Designing a nanobody against Anisakis simplex serine protease inhibitor 1

The target is serine protease inhibitor 1 from Anisakis simplex: MMFTPLIVLTLLVLATAEHQCGPNEQWSDCPGCELQCGESDKPCPAMCGDPKCYCSPDQYRRIPDGRCIRKIQCPQH

The starting nanobody, numbered sequentially along its chain, is: QVQLQESGGGLVQSGGSLRLSCAASRNISSLLSIGWYRQAPGNQRELVASISRGGNTDYVDSVKGRFTISRDIAENTVYLQMNSLNPEDTAVYYCKGMFRDGGSWSYYWGKGTQVTVSS

Predicted structure:
């Protein structure tokens, strides 16, 4: 019972590590829409999808080969 | 609904600096992200800098080290500090934000501000 803060911190880290995601993805229990490079802006429902490794349109885009890349690296078209 | 309004553009000599502002009509702490885009004549609009809800910044390589995106939540404003400007930076600059709008996420664009860099 002595280093309780360390145990709590370790458990939090382990909980996040259990969902291994690819580069630029993060696990989300409530993922929204994803966008592809060059895709027109569109509203998407705020309903959660099934939990997954999420390519957030905040700063990322999903490309056809399945990788999640930084939106700043998208081709200009 | 959100309105975004850019200001701070103008004419500046090569090597000069400008600070662009993007004022939002809603609290920017509720936004997912905001970014600065630019469109030079004959080109498509390109993203040059973005800042996430968590404060993470990203830049296209051609402006990295010269441009700095920042925000002031109390003023509902996002900034782009542009230093060491060159004529290739000449463009209309737009801000774009992604805001939660009731039951959906929606994108909003500003009207743009002209930046002209003379040699």
């Amino acid at each position: 019972m002595m280093f309780t803060p360390l145990i709590v911190l370790t458990l939090l880290v382990l909980a996040t590590a259990e969902h291994q995601c690819g580069p630029n993805e993060q696990w989300s229990d409530c993922p929204g829409c994803e966008l592809q490079c060059g895709e027109s802006d569109k509203p998407c429902p705020a309903m959660c999808g099934d939990p997954k490794c999420y390519c957030s349109p905040d700063q990322y885009r999903r490309i056809p080969d399945g990788r999640c890349i930084r939106k700043i690296q998208c081709p200009q078209h | 609904q959100v309105q975004l309004q850019e200001s701070g553009g103008g004419l500046v000599q090569s090597g000069g600096s400008l600070r662009l502002s993007c004022a939002a009509s809603r609290n920017i702490s509720s936004l997912l992200s905001i970014g600065w885009y630019r469109q030079a004549p004959g080109n498509q609009r390109e993203l040059v800098a973005s800042i996430s809800r968590g404060g993470n910044t990203d830049y296209v390589d051609s402006v990295k080290g010269r441009f700095t995106i920042s925000r002031d939540i109390a003023e509902n404003t996002v900034y782009l500090q542009m230093n060491s400007l060159n004529p290739e930076d000449t463009a209309v600059y737009y801000c774009k934000g992604m805001f939660r709008d009731g039951g959906s996420w929606s994108y909003y664009w500003g009207k743009g501000t002209q930046v002209t860099v003379s040699s």

However plausible they seem, all structures and binding effects described here are predictions, not measurements.

Problem: What does R53Y/Y59K, in the binder's CDR2, do to the starting design?

Solution: Computed binding goes down. Neither design has a reliable pose, so contacts cannot say why. The start remains the incumbent, the best design so far.

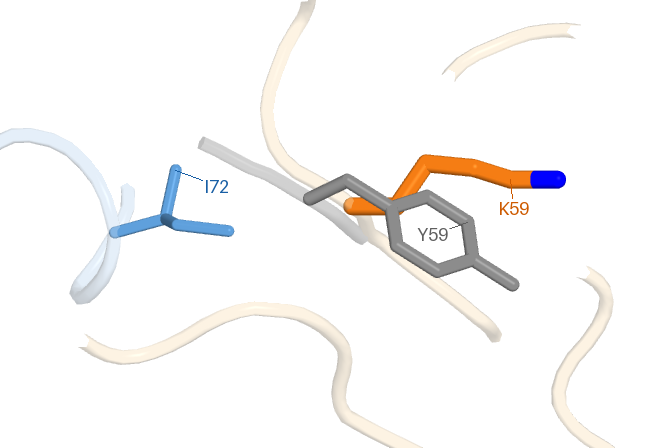
Y59K near target I72, with the old side chain in gray, the new one in orange and target residues in blue. Dashes in these pictures mark polar contacts in a single prediction; only those that persist from model to model count as bonds in the text.

Problem: How does D58T/W105Y/S106T, spanning CDR2 and CDR3, fare?

Solution: This candidate is predicted to bind more weakly and is dropped. Its placement is uncertain too, leaving the loss unexplained.

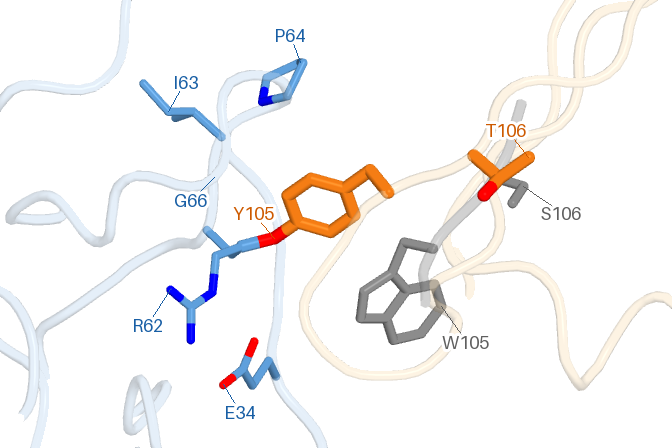
W105Y/S106T near target E34, R62, I63, P64 and G66, with the old binder overlaid on the new pose.

Problem: What about I51V/D58N in CDR2 with Y107H in CDR3?

Solution: The combination is computed to be unfavorable, so the incumbent stands. There is still no dependable interface to interpret.

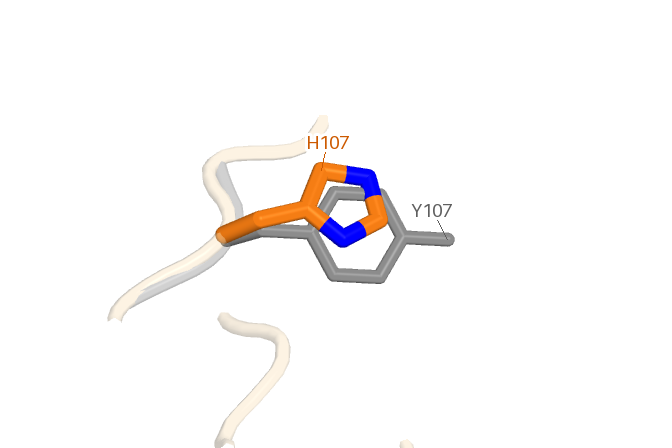
Y107H, with the old binder overlaid on the new pose and no target residue near enough to draw.

Problem: What happens with S52T alone in CDR2?

Solution: Computed binding is essentially unchanged. Threonine adds a methyl group while keeping the hydroxyl, but the pose stays unresolved and the swap is not kept.

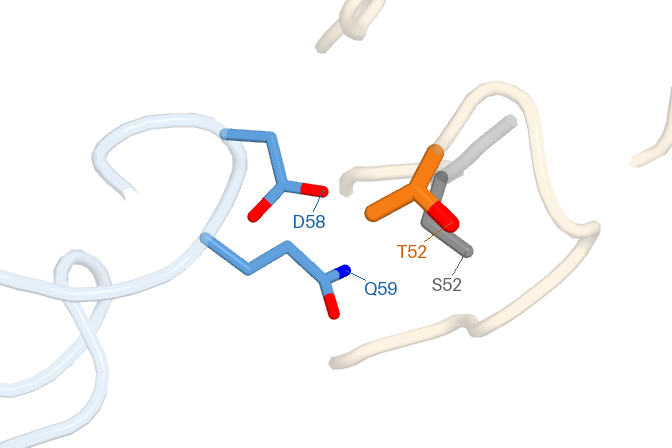
S52T beside target D58 and Q59.

Problem: What does S104W do in CDR3?

Solution: It is expected to enhance affinity, and this candidate becomes the incumbent. A credible pose emerges, with binder W104 resting on target P43, C44 and P45. Proline rings make good partners for a broad aromatic face, so tryptophan probably anchors the binder on this loop as a small serine could not.

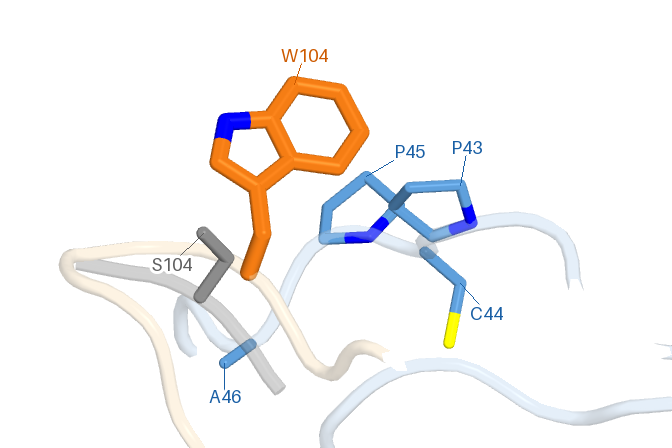
S104W with target P43, C44, P45 and A46.

Problem: How does L32R/S52T/Y107S, with a swap in each CDR, compare?

Solution: Computed binding goes up, and all three swaps carry forward. Binder L32 lay against target P57 and D58; R32 forms a salt bridge with that aspartate and a hydrogen bond to target Y54. Binder T52 extends serine's contact with target Q59 to target D58. Binder S107 gives up tyrosine's packing on target L35 and D41 for a hydrogen bond to the target S40 backbone. Elsewhere, binder L47 and R100 reach target H77 and A46, respectively. Charge pairing plausibly helps, but no swap can be credited separately.

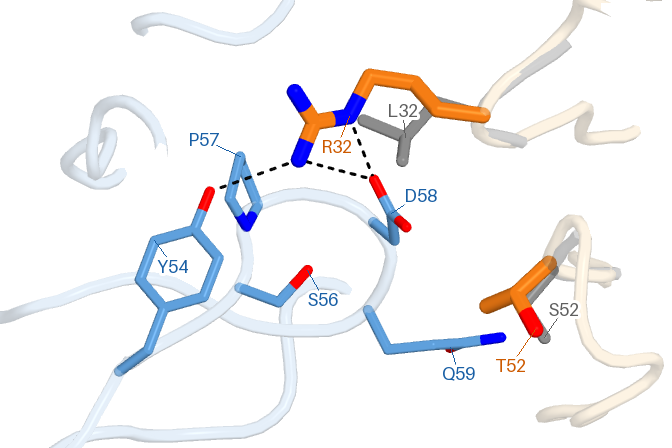
L32R/S52T with target Y54, S56, P57, D58 and Q59.

Problem: What follows from D58M in the binder's CDR2?

Solution: The candidate is predicted to bind far more weakly and is rejected. Binder D58 formed a salt bridge with target R70, which neutral methionine cannot do, and the pose becomes unreliable. That charge pair appears to help hold the complex in place.

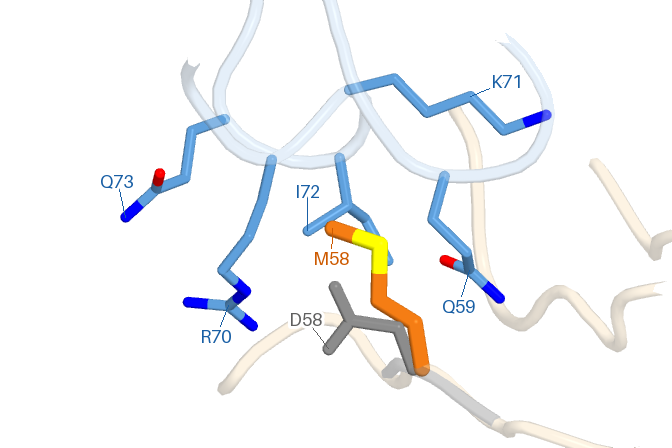
D58M overlaid on the earlier pose, near target Q59, R70, K71, I72 and Q73.

Problem: What is the effect of S107D in CDR3?

Solution: It is expected to reduce affinity, so serine stays. The residue's hydrogen bond shifts from the backbone of target S40 to that of target D41, placing two negative side chains together. Binder R32 gains a bond to target S56, but binder K96 loses target S40 and binder Y37 loses target H77. Repulsion is a likely contributor.

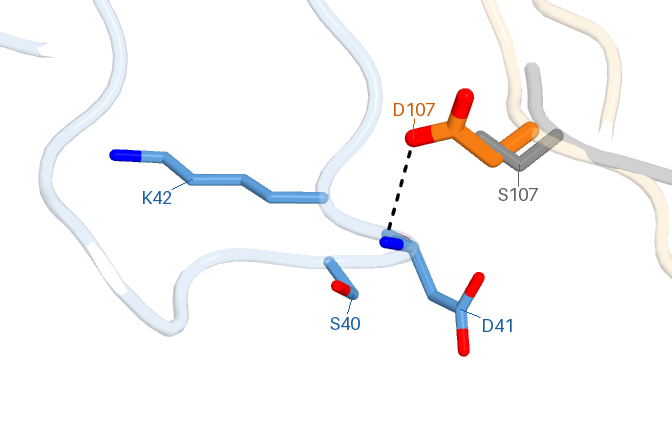
S107D beside target S40, D41 and K42.

Problem: How does I51H/M98T, in CDR2 and CDR3, turn out?

Solution: Computed binding goes down, and the incumbent holds. Binder I51 only grazed target Q59, as binder M98 did target L35, S40 and K42; neither replacement keeps a steady contact. Binder Q44 and N56 gain hydrogen bonds, but binder R32 loses target Y54, and binder Y37 and L47 leave target H77. The cost may therefore be indirect.

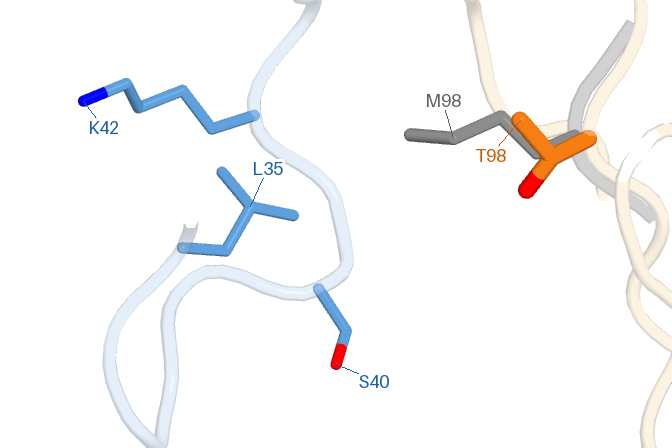
M98T with target L35, S40 and K42.

Problem: What does Y59N in CDR2 do together with G103D in CDR3?

Solution: The pair is computed to be unfavorable and is discarded. Binder residue 59 still brushes target R70 and I72, and residue 103 keeps its backbone hydrogen bond with target A46. Binder D58 even gains contact with target I72, so the contacts do not explain the decline.

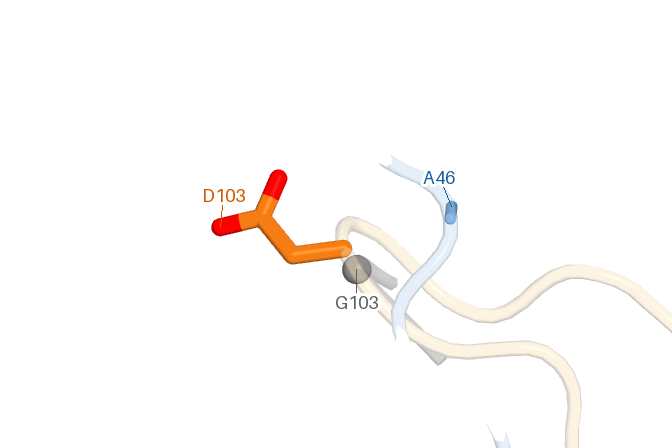
G103D beside target A46.

Problem: How does the binder respond to S50A/N56M/Y59R in CDR2?

Solution: Computed binding goes down sharply, and none of the swaps is kept. No trustworthy pose remains. Binder S50 and the backbone of N56 both hydrogen-bonded to target Q59, while binder Y59 lightly touched target R70 and I72. Alanine lacks serine's hydroxyl, and the new arginine might repel target R70, but these effects cannot be separated.

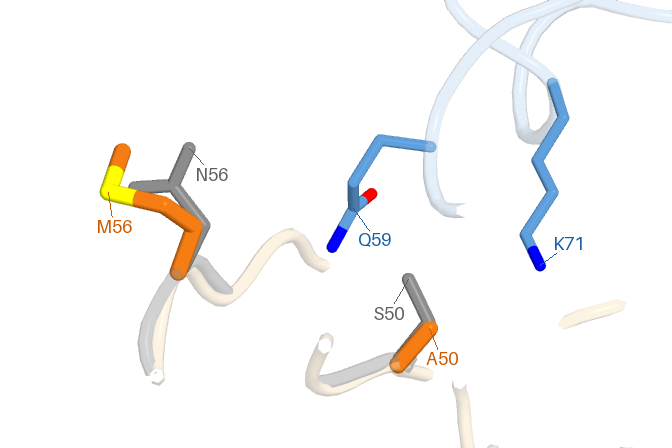
S50A/N56M overlaid on the earlier pose, near target Q59 and K71.

Problem: What comes of T52R in CDR2?

Solution: This swap is expected to reduce affinity greatly, so threonine stays. Binder T52 sat against target D58 and Q59; with arginine, the binder has no convincing placement. Despite the nearby negative charge, the site probably lacks room for such a long side chain.

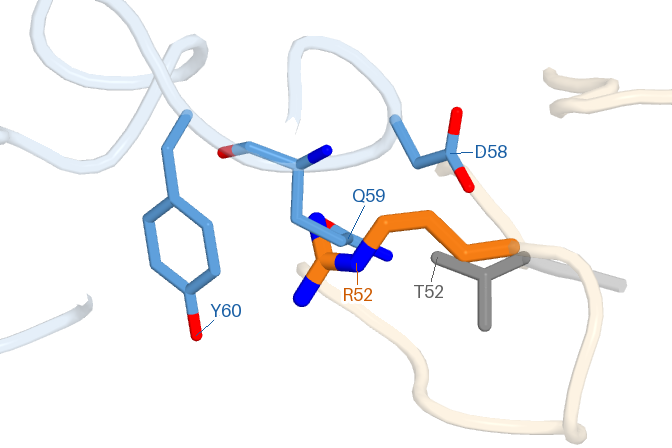
T52R overlaid on the earlier pose, near target D58, Q59 and Y60.

Problem: How does S33L in CDR1 fare with G103Y/S107N in CDR3?

Solution: The candidate is predicted to bind more weakly and is set aside. Binder L33 touches target D58 as serine did, and Y103 retains the backbone bond with target A46. Binder N107, however, loses the bond to target S40 and only skims target D41 and K42. Binder K96 also leaves S40 and sits near target K71, a like charge. Losing the hold on S40 may matter, though the other swaps could contribute.

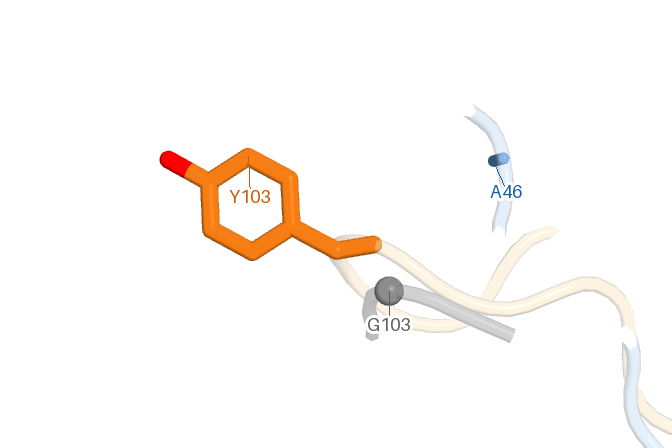
G103Y beside target A46.

Problem: What does R100V change in CDR3?

Solution: It is computed to be unfavorable, and arginine is retained. Both side chains lie against target A46, but with valine, binder K96 loses target S40 and binder L47 loses target H77. The shorter, branched residue may shift how the binder sits.

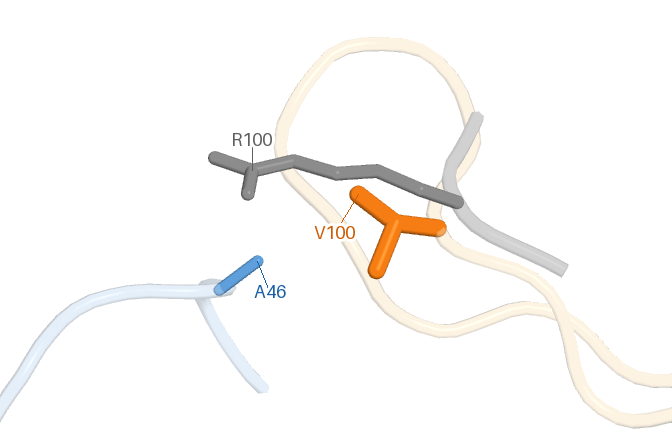
R100V beside target A46.

Problem: What is the result of M98R/W105Y in CDR3?

Solution: Computed binding goes up, making this candidate the incumbent. Where binder M98 made only glancing contacts, R98 lies against target P57 and forms a salt bridge with target D58. Binder Y105 keeps tryptophan's backbone bond with target C44 and its contact with target A46, and now packs against C44 too. Binder S33 gains a bond to the target D58 backbone, while binder R32 loses target Y54. Better charge pairing and a snugger ring are both plausible causes.

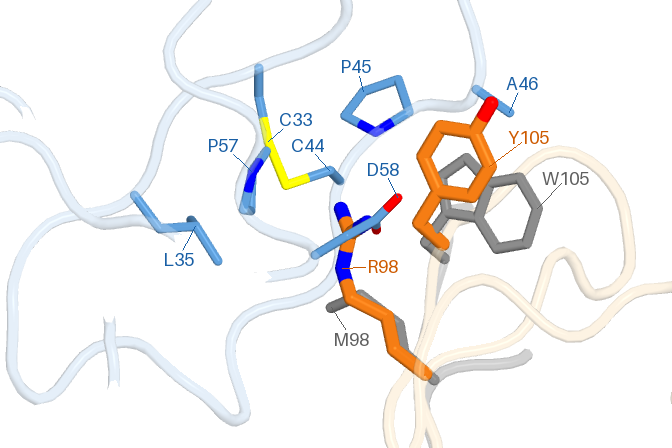
M98R/W105Y with target C33, L35, C44, P45, A46, P57 and D58.

Problem: What happens with T52P in CDR2 and Y105L/S107D in CDR3?

Solution: The candidate is predicted to bind much more weakly, so the incumbent stays. Binder P52 keeps contact with target Q59 and adds target D58, but the hydrogen bonds from binder S33, S50 and Y59 disappear. Binder L105 keeps its backbone bond yet stops packing on target C44. Binder D107 loses target S40 and again sits by the negative target D41. S107D was computed to be unfavorable alone, and proline's rigid backbone may add to the cost.

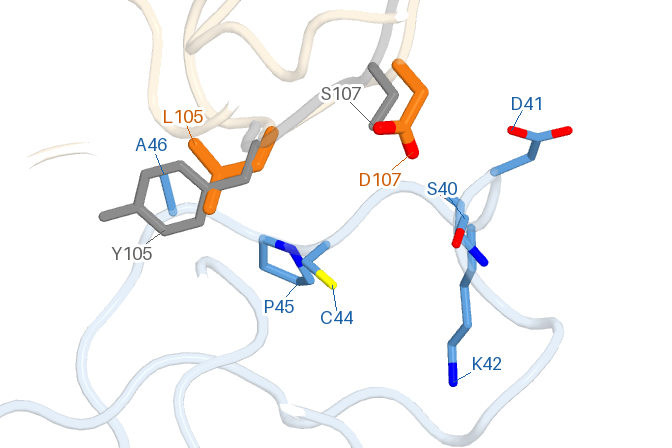
Y105L/S107D with target S40, D41, K42, C44, P45 and A46.

The best design overall carries L32R/S52T/M98R/S104W/W105Y/Y107S. It is predicted to bind far more tightly than the start, with moderate confidence in the modelled interface.

Its sequence is: QVQLQESGGGLVQSGGSLRLSCAASRNISSLRSIGWYRQAPGNQRELVASITRGGNTDYVDSVKGRFTISRDIAENTVYLQMNSLNPEDTAVYYCKGRFRDGGWYSSYWGKGTQVTVSS

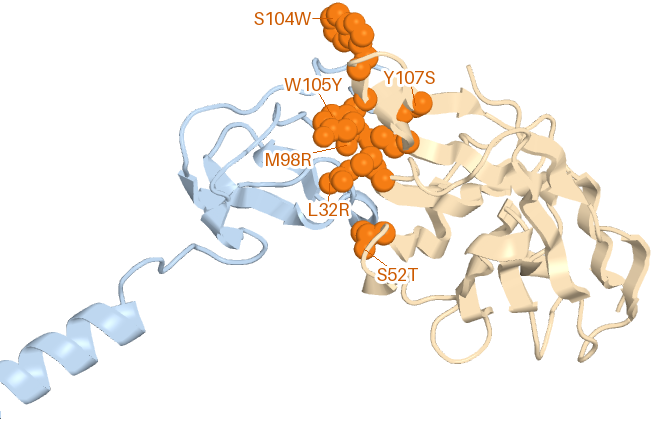
The final complex, with the target in pale blue, the binder in pale orange and side chains that differ from the start as orange spheres.

For this target, the predictions favor aromatic residues along the loop from P43 to A46: tryptophan at binder 104 and tyrosine at 105, with backbone hydrogen bonds from binder 103 and 105. They also favor complementary charges. Binder R32 and R98 pair with target D58, binder D58 with target R70, and binder K96 with target D41.

Small hydroxyl-bearing residues suit binder 50 and 52, beside target Q59, and binder 107, beside target S40. Arginine is preferred to valine at binder 100. The framework completes the interface, with binder Y37, L47 and V60 covering the patch formed by target K71, I72 and H77.

The predictions argue against losing the acid at binder 58, placing a long side chain such as arginine at binder 52, or putting a negative charge at binder 107, next to target D41.